User: The target is a RICIN domain-containing protein from Streptomyces roseus, and the binder is a 65-residue minibinder.

Target: MSLFPTDAEEAVVMHKGGRRWVRAVMVFGTALSSCLWAFSGPAQAQGIPLAGGSFFLIKPMHANGTRCLDVANASGEDGTPVVSATCWGGSNQLWTTRLRGAGYEITPLHSNYLNMCLAVSHFHMWNERASVVQEKCSGRNNQIWRFFSVDNGPEVNVRRPAVGQFVEFRSVASGKCMDVAHMSLDHGAPVIQAGCWNGANQRWAVTALTNEGGG

Starting binder: MTEEELREEFREIVEKAKAENPEDEEAFNAAVVKAYYAFFKKKGLDPKSPKYTKIFVSLLLEFLR

A model of the two together, with the target as the first chain:
Amino acid sequence: MSLFPTDAEEAVVMHKGGRRWVRAVMVFGTALSSCLWAFSGPAQAQGIPLAGGSFFLIKPMHANGTRCLDVANASGEDGTPVVSATCWGGSNQLWTTRLRGAGYEITPLHSNYLNMCLAVSHFHMWNERASVVQEKCSGRNNQIWRFFSVDNGPEVNVRRPAVGQFVEFRSVASGKCMDVAHMSLDHGAPVIQAGCWNGANQRWAVTALTNEGGG
Amino acid sequence: MTEEELREEFREIVEKAKAENPEDEEAFNAAVVKAYYAFFKKKGLDPKSPKYTKIFVSLLLEFLR
């Protein structure tokens, strides 16, 4: 005789005891279903085409669209600082993503052929205020990023940010946020990692170049 | 070169890359970037200039929608 009732039969027996859906069966099932329903949303759940084939500007919220994530001087060198700079739309301010493990490599157009990645400097990858730099892609976690929204209370991992959506860029290695140092509005301000505090200088939007409104 | 001529050149680049990599998004992206850079190297033009990146990115968005 079966002494191991199926989850479905156990749920039915538990329903007999109270005929309520409060218990683990409904909670577990509904929780998964709710997540799957959210996942099955149309364009944002299927944002694969944007991430896989597009280049975009990345703009910090605190600067109101005037600054862009930028590889300093459009240098091709390993270790080149990444800065917050006046948006000009050149290839050193255009970024694409590619899936890597639980996150993304993020690569700039101007040095993509050199296999360069957005990284927290590997010398200080755990440290508060460690520099964000261009580094030769290595597959290591200091070069892998995850996106989080904090707009609606609890933080939510956003697998593919929608154009114009503000998200935190979190280093997989440290869990820290990409941050414009001191909330600076200056051209050339350093980009660092820092503990996530929900500041506008740690919230970034991907935008299409055509959304700049001017050439 | 005119903007229209550049768009046609870039369209050919993107279409070739897609034909060669119909199912592999990452391989498609890598091929497009490689060809973009090779095009400008051949022409002796600056691939970093927003003059060219604006056309290229706009075309990519149209093609990938």
């Amino acid at each position: 005789m079966s002494l191991f009732p199926t989850d479905a039969e156990e749920a039915v027996v538990m329903h007999k005891g109270g005929r309520r859906w409060v218990r683990a069966v409904m909670v577990f099932g509904t929780a998964l279903s709710s997540c799957l329903w959210a996942f099955s949303g149309p364009a944002q759940a299927q944002g694969i085409p944007l991430a896989g084939g597009s280049f975009f500007l990345i703009k910090p919220m605190h600067a109101n669209g005037t600054r862009c994530l930028d590889v300093a001087n459009a240098s091709g060198e390993d270790g080149t600082p990444v800065v917050s700079a006046t948006c000009w739309g050149g290839s050193n301010q255009l970024w694409t993503t590619r899936l890597r493990g639980a996150g993304y490599e993020i690569t700039p157009l101007h040095s993509n052929y050199l296999n360069m990645c957005l990284a927290v400097s590997h010398f200080h990858m755990w440290n508060e205020r460690a520099s964000v730099v261009q580094e030769k892609c290595s597959g290591r976690n200091n070069q892998i990023w995850r996106f989080f929204s904090v707009d609606n209370g609890p933080e939510v991992n956003v697998r593919r940010p929608a154009v114009g959506q503000f998200v935190e860029f979190r280093s997989v290695a440290s869990g820290k946020c990409m941050d414009v140092a001191h909330m600076s509005l200056d051209h050339g301000a350093p980009v660092i990692q820092a503990g996530c505090w929900n500041g506008a200088n740690q919230r970034w939007a991907v935008t299409a170049l055509t959304n700049e409104g001017g050439g | 070169m005119t903007e229209e001529e550049l768009r046609e050149e870039f369209r050919e680049i993107v279409e070739k890359a897609k034909a060669e990599n119909p199912e592999d998004e990452e391989a498609f992206n890598a091929a497009v970037v490689k060809a973009y850079y090779a095009f400008f190297k051949k022409k002796g033009l600056d691939p970093k200039s927003p003059k060219y990146t604006k056309i290229f990115v706009s075309l990519l968005l149209e093609f990938l929608r």

Where do they meet?

Advisor: Two binder helices cover a site that includes the target's Gly52 to Phe55 loop, its Trp88 to Ser91 loop, and nearby leucines and arginines. All structures and binding changes here come from a computer model judging predicted interfaces, with nothing measured. Each variant is compared with the baseline, the best design so far.

User: What does the binder substitution E25K do?

Advisor: Glu25, in helix 2, rests against the target's Gly52. The variant scores far below the baseline and cannot be placed reliably. Losing the negative charge near the target's Arg160 may contribute.

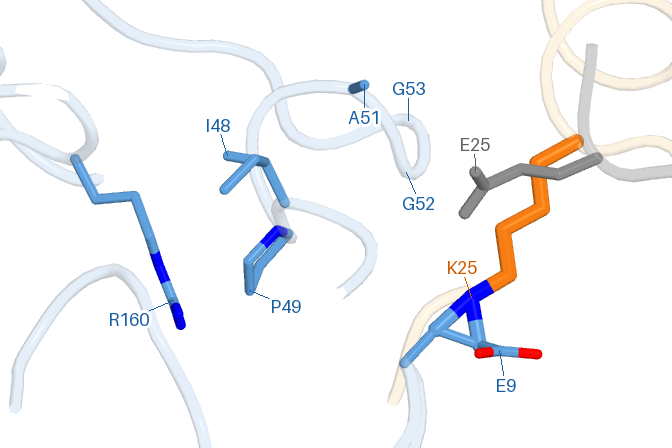
E25K near target Gly52, Gly53 and Arg160, with the old side chain gray, the new one orange and target residues blue. In every panel, a dashed line is a polar contact in that particular model; some don't hold up in repeat predictions, and the text doesn't count them.

User: And P47A with L60A?

Advisor: Loop residue Pro47 grazes the target's Ser91, while Leu60, in helix 3, lies against target Phe55. The pair is predicted to impair binding. No dependable pose emerges, and either a looser loop or lost contact with target Phe55 could be responsible.

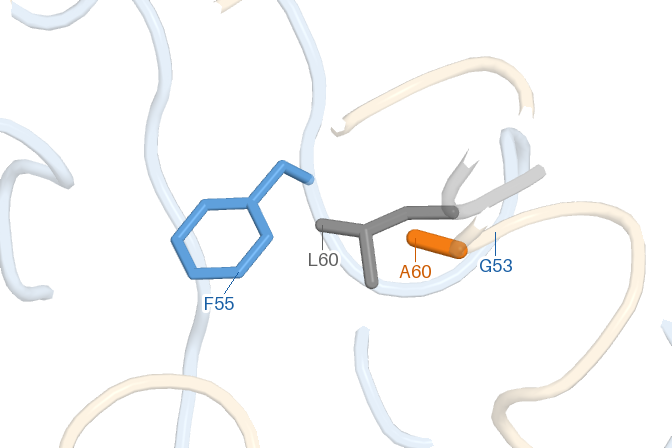
L60A beside target Gly53 and Phe55.

User: What about K48Y with K54R?

Advisor: Loop residue Lys48 touches the target's Ala74 and His110 and shares a backbone hydrogen bond with its Ser91. Lys54, in helix 3, meets target Leu209. This variant is far less likely to bind, by the model. Its placement is uncertain, and either bulkier side chain might fit poorly.

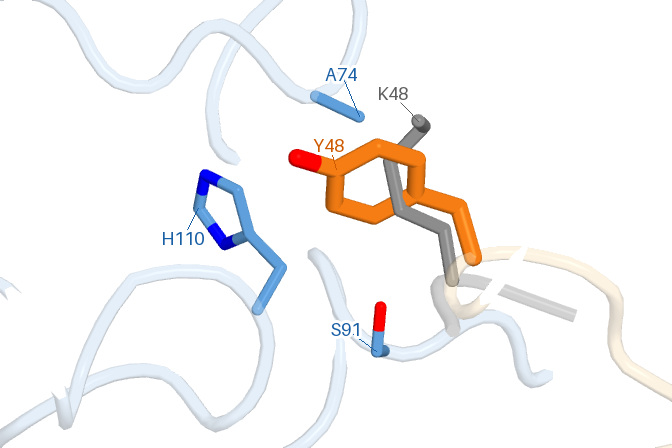
K48Y among target Ala74, Ser91 and His110.

User: How does E25S with L64V fare?

Advisor: Glu25 contacts target Gly52, and Leu64, near the binder's end, contacts target Gly53. The combination is computed to be strongly unfavorable, with no trustworthy pose. Lost charge at 25 or shorter reach at 64 may be the cause.

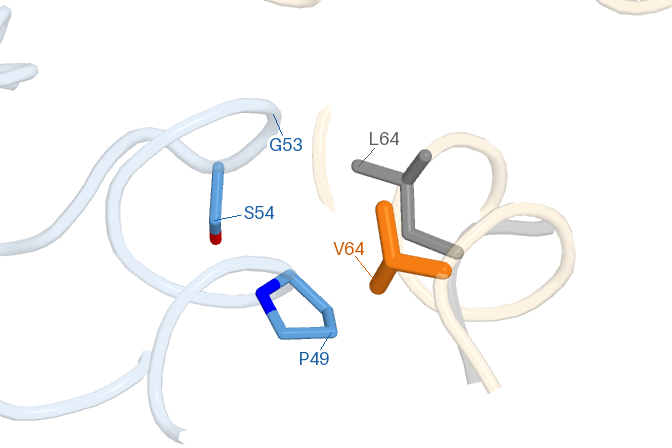
L64V overlaid on the earlier pose, near target Pro49, Gly53 and Ser54.

User: What happens with E25M?

Advisor: This again replaces the glutamate against target Gly52, and it scores far below the baseline. There is no reliable structure to interpret. Since methionine is long but neutral, the negative charge itself may matter.

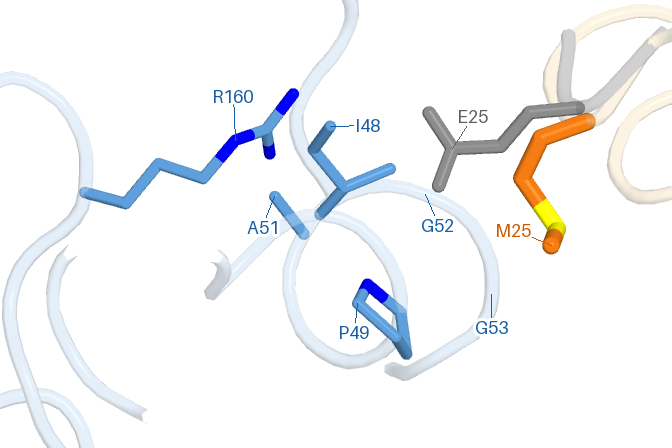
E25M overlaid on the earlier pose, near target Gly52, Gly53 and Arg160.

User: And F56Y?

Advisor: Phe56, in helix 3, has no consistent target contact in the baseline. Tyrosine is predicted to impair binding greatly, leaving the pose unresolved. Contacts do not explain this, although burying an unpaired hydroxyl could be costly.

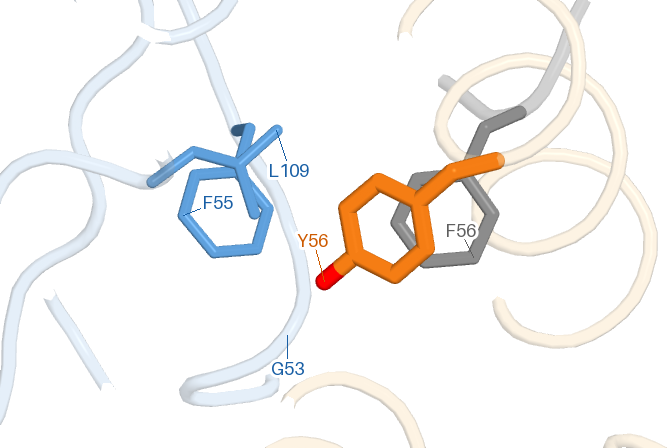
F56Y near target Gly53, Phe55 and Leu109.

User: How about P50D?

Advisor: Pro50 begins helix 3 against the target's Trp88, Gly89 and Gly90. Aspartate is computed to be highly unfavorable, with no settled placement. A charged group probably substitutes poorly for a rigid, nonpolar ring beside tryptophan.

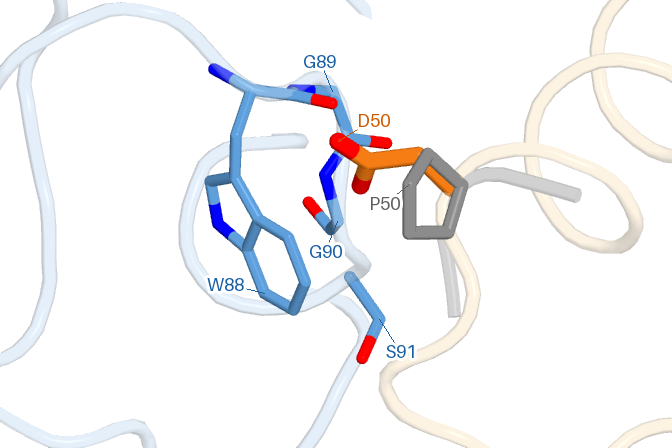
P50D overlaid on the earlier pose, near target Trp88, Gly89 and Gly90.

User: What does L60H do?

Advisor: Leu60 sits against the target's Phe55. With histidine, the design is far more likely to bind, by the model, and becomes the baseline. The binder shifts, and His60 touches target Gly53 as well as Phe55. Binder Phe56 now reaches the target's Phe55 and Leu109, while binder Lys48 leaves target His110. A flat, partly polar ring may suit a spot where an aromatic side chain adjoins exposed backbone.

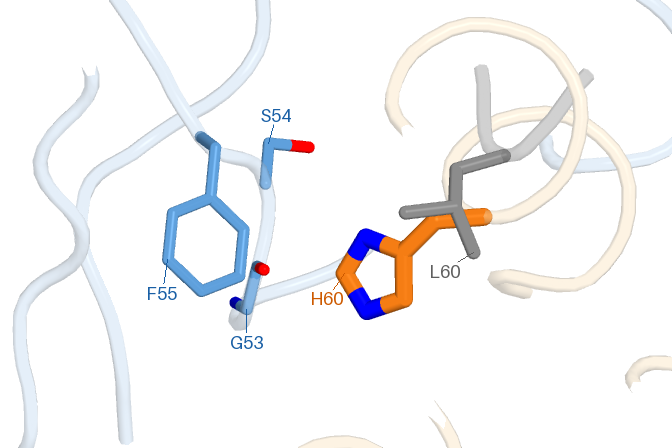
L60H by target Gly53, Ser54 and Phe55, with the old binder overlaid on the new pose.

User: What about N29I with S49L?

Advisor: Asn29, in helix 2, now rests on target Gly53, and loop residue Ser49 has no regular partner. The variant scores about level with the baseline and is not kept. Ile29 touches the target's Gly53 and Phe55, and Leu49 brushes its Trp88, so extra hydrophobic contact brings no evident net gain.

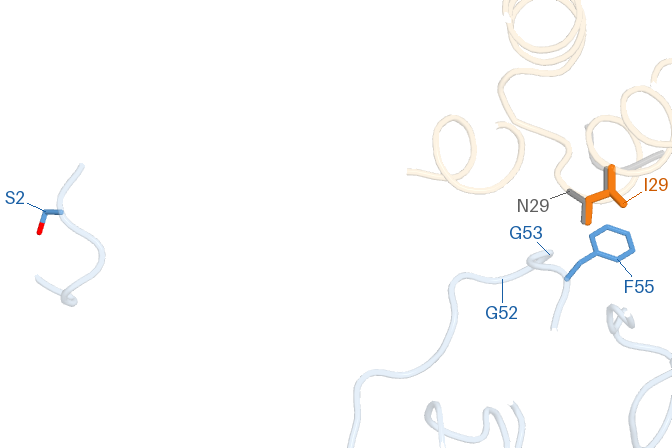
N29I near target Gly52, Gly53 and Phe55.

User: And Y37F with L61D?

Advisor: Tyr37, in helix 2, hydrogen-bonds to the backbone of the target's Leu109 and His110 and leans on its His110 and Tyr113. Leu61, in helix 3, skims target Met14 and Ser54. The pair is predicted to improve binding, and both substitutions are carried forward. Phe37 lies against target Leu109 and His110, while Asp61 hydrogen-bonds to target Ser54. Either the nonpolar ring's fit or the new polar bond could account for the gain.

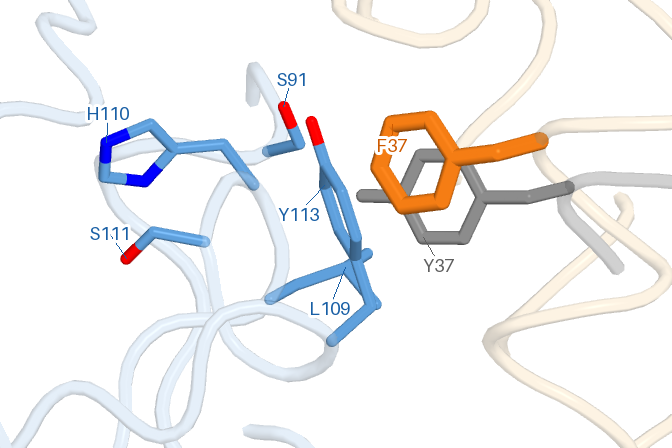
Y37F beside target Leu109, His110 and Tyr113.

User: What happens with A30M?

Advisor: Ala30, in helix 2, has no lasting target contact. Methionine is computed to be roughly neutral and is not adopted. It reaches target Tyr113, as binder Val33 and Lys34 now do, but immobilizing a flexible side chain may offset that.

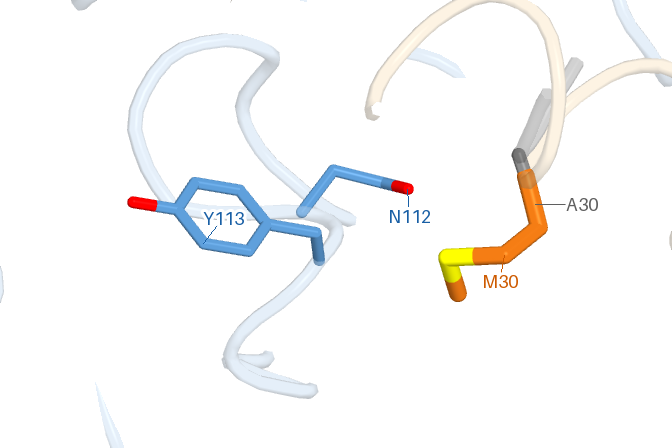
A30M near target Asn112 and Tyr113.

User: And E26D?

Advisor: Glu26, in helix 2, lies along the target's Arg98 and forms a salt bridge with its Arg100. The variant scores below the baseline. Asp26 holds neither contact, and binder Glu25 and Asn29 lose their links to target Gly53. Aspartate is probably too short for the bridge.

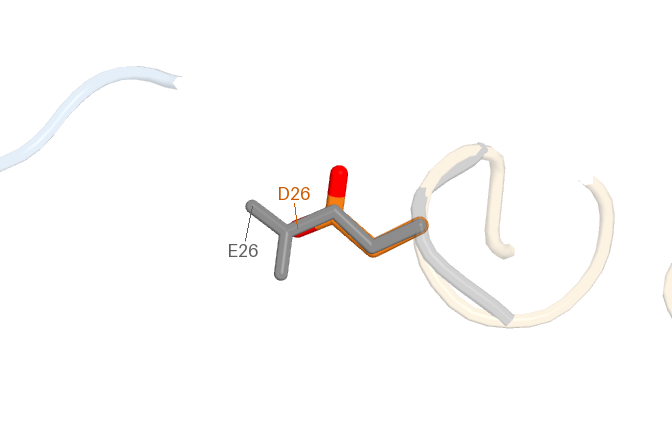
E26D, with the old binder overlaid on the new pose and no target residue close enough to draw.

User: How does F56I fare?

Advisor: Phe56 now contacts the target's Phe55 and Leu109. Isoleucine is predicted to impair binding severely. It keeps only Leu109, the pose moves, and binder Asn29 loses its hydrogen bond to target Gly53. The plain phenyl ring seems best suited to span both hydrophobic partners.

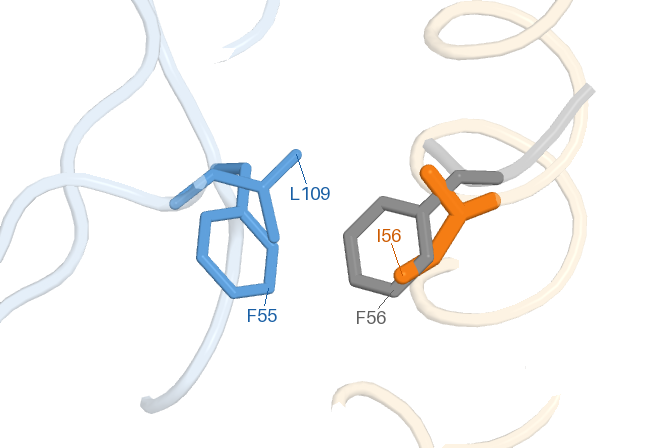
F56I beside target Phe55 and Leu109.

User: What about E23D?

Advisor: Glu23 sits in a binder loop without a stable target partner. Predicted binding is essentially unchanged, and the baseline stays. Asp23 is equally unengaged, so length probably matters little here.

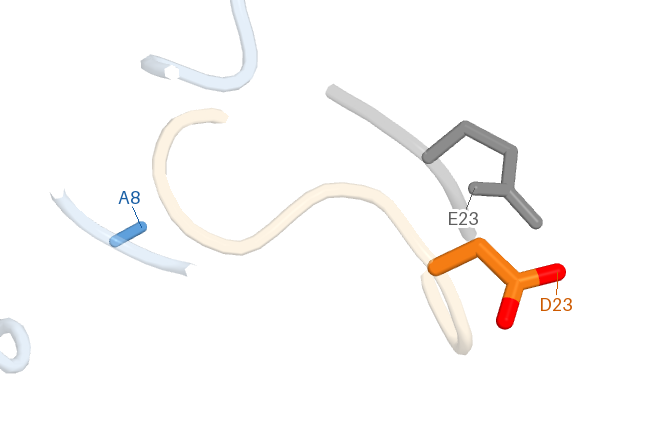
E23D near target Ala8.

User: And E26D with H60I?

Advisor: Glu26 engages the target's Arg98 and Arg100, and His60 meets its Phe55. The variant scores far below the baseline. Asp26 keeps Arg98 without the salt bridge, and Ile60 still touches Phe55. Binder Glu25 trades target Gly53 for a salt bridge with target Arg160, and binder Asn29 hydrogen-bonds to target Thr96. However, binder Phe56 and Val57 lose target Phe55 and Leu94, respectively, suggesting that the hydrophobic center loosens.

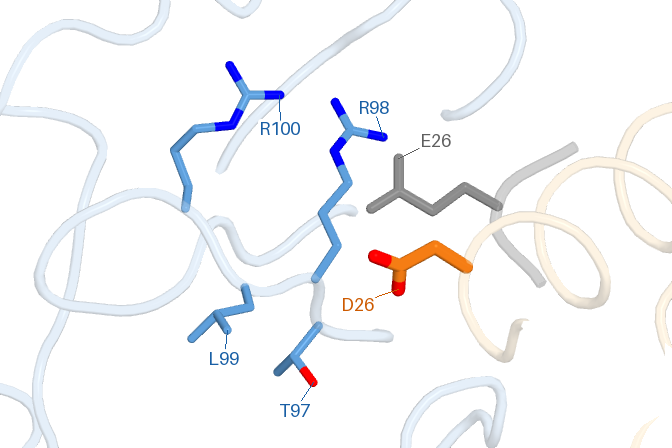
E26D near target Arg98 and Arg100.

User: What does H60I do alone?

Advisor: It removes the ring lying against target Phe55 and is computed to be strongly unfavorable. Ile60 only grazes the target's Gly53 and Ser54, and binder Glu25 slips off Gly53. Histidine outscores both leucine and isoleucine, so its shape or polarity likely matters more than hydrophobicity.

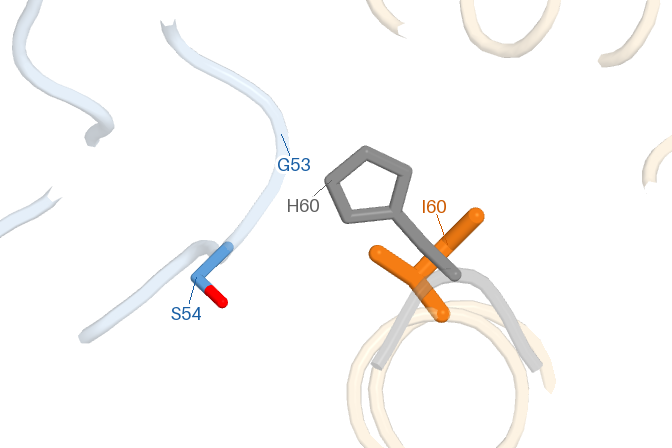
H60I near target Gly53 and Ser54, with the old binder overlaid on the new pose.

User: Which design is best overall?

Advisor: The one carrying Y37F, L60H and L61D, which scores far above the start and has a confidently predicted interface.

Final binder: MTEEELREEFREIVEKAKAENPEDEEAFNAAVVKAYFAFFKKKGLDPKSPKYTKIFVSLHDEFLR

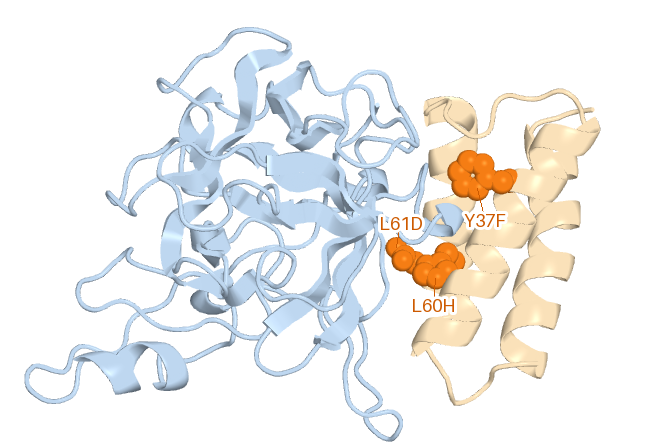
The final complex, with the target pale blue, the binder pale orange and the substituted side chains as orange spheres.

User: What does this target want from a binder?

Advisor: The predictions favor rings around the target's Phe55 and Leu109, namely histidine at binder position 60 and phenylalanine at 56. They also favor glutamate at 25, beside the target's glycines, and at 26, where it reaches target Arg100, plus proline at 50 against target Trp88. Binder Phe37 and Asp61 are supported only as a pair. Binder Val33, Thr53 and Val57 add contacts but are untested.

The model disfavors aliphatic residues at 60, tyrosine or isoleucine at 56, removing the acid at 25, shortening it at 26, and aspartate at 50. Extra hydrophobic bulk at 29, 30 or 49 shows no predicted benefit in these variants.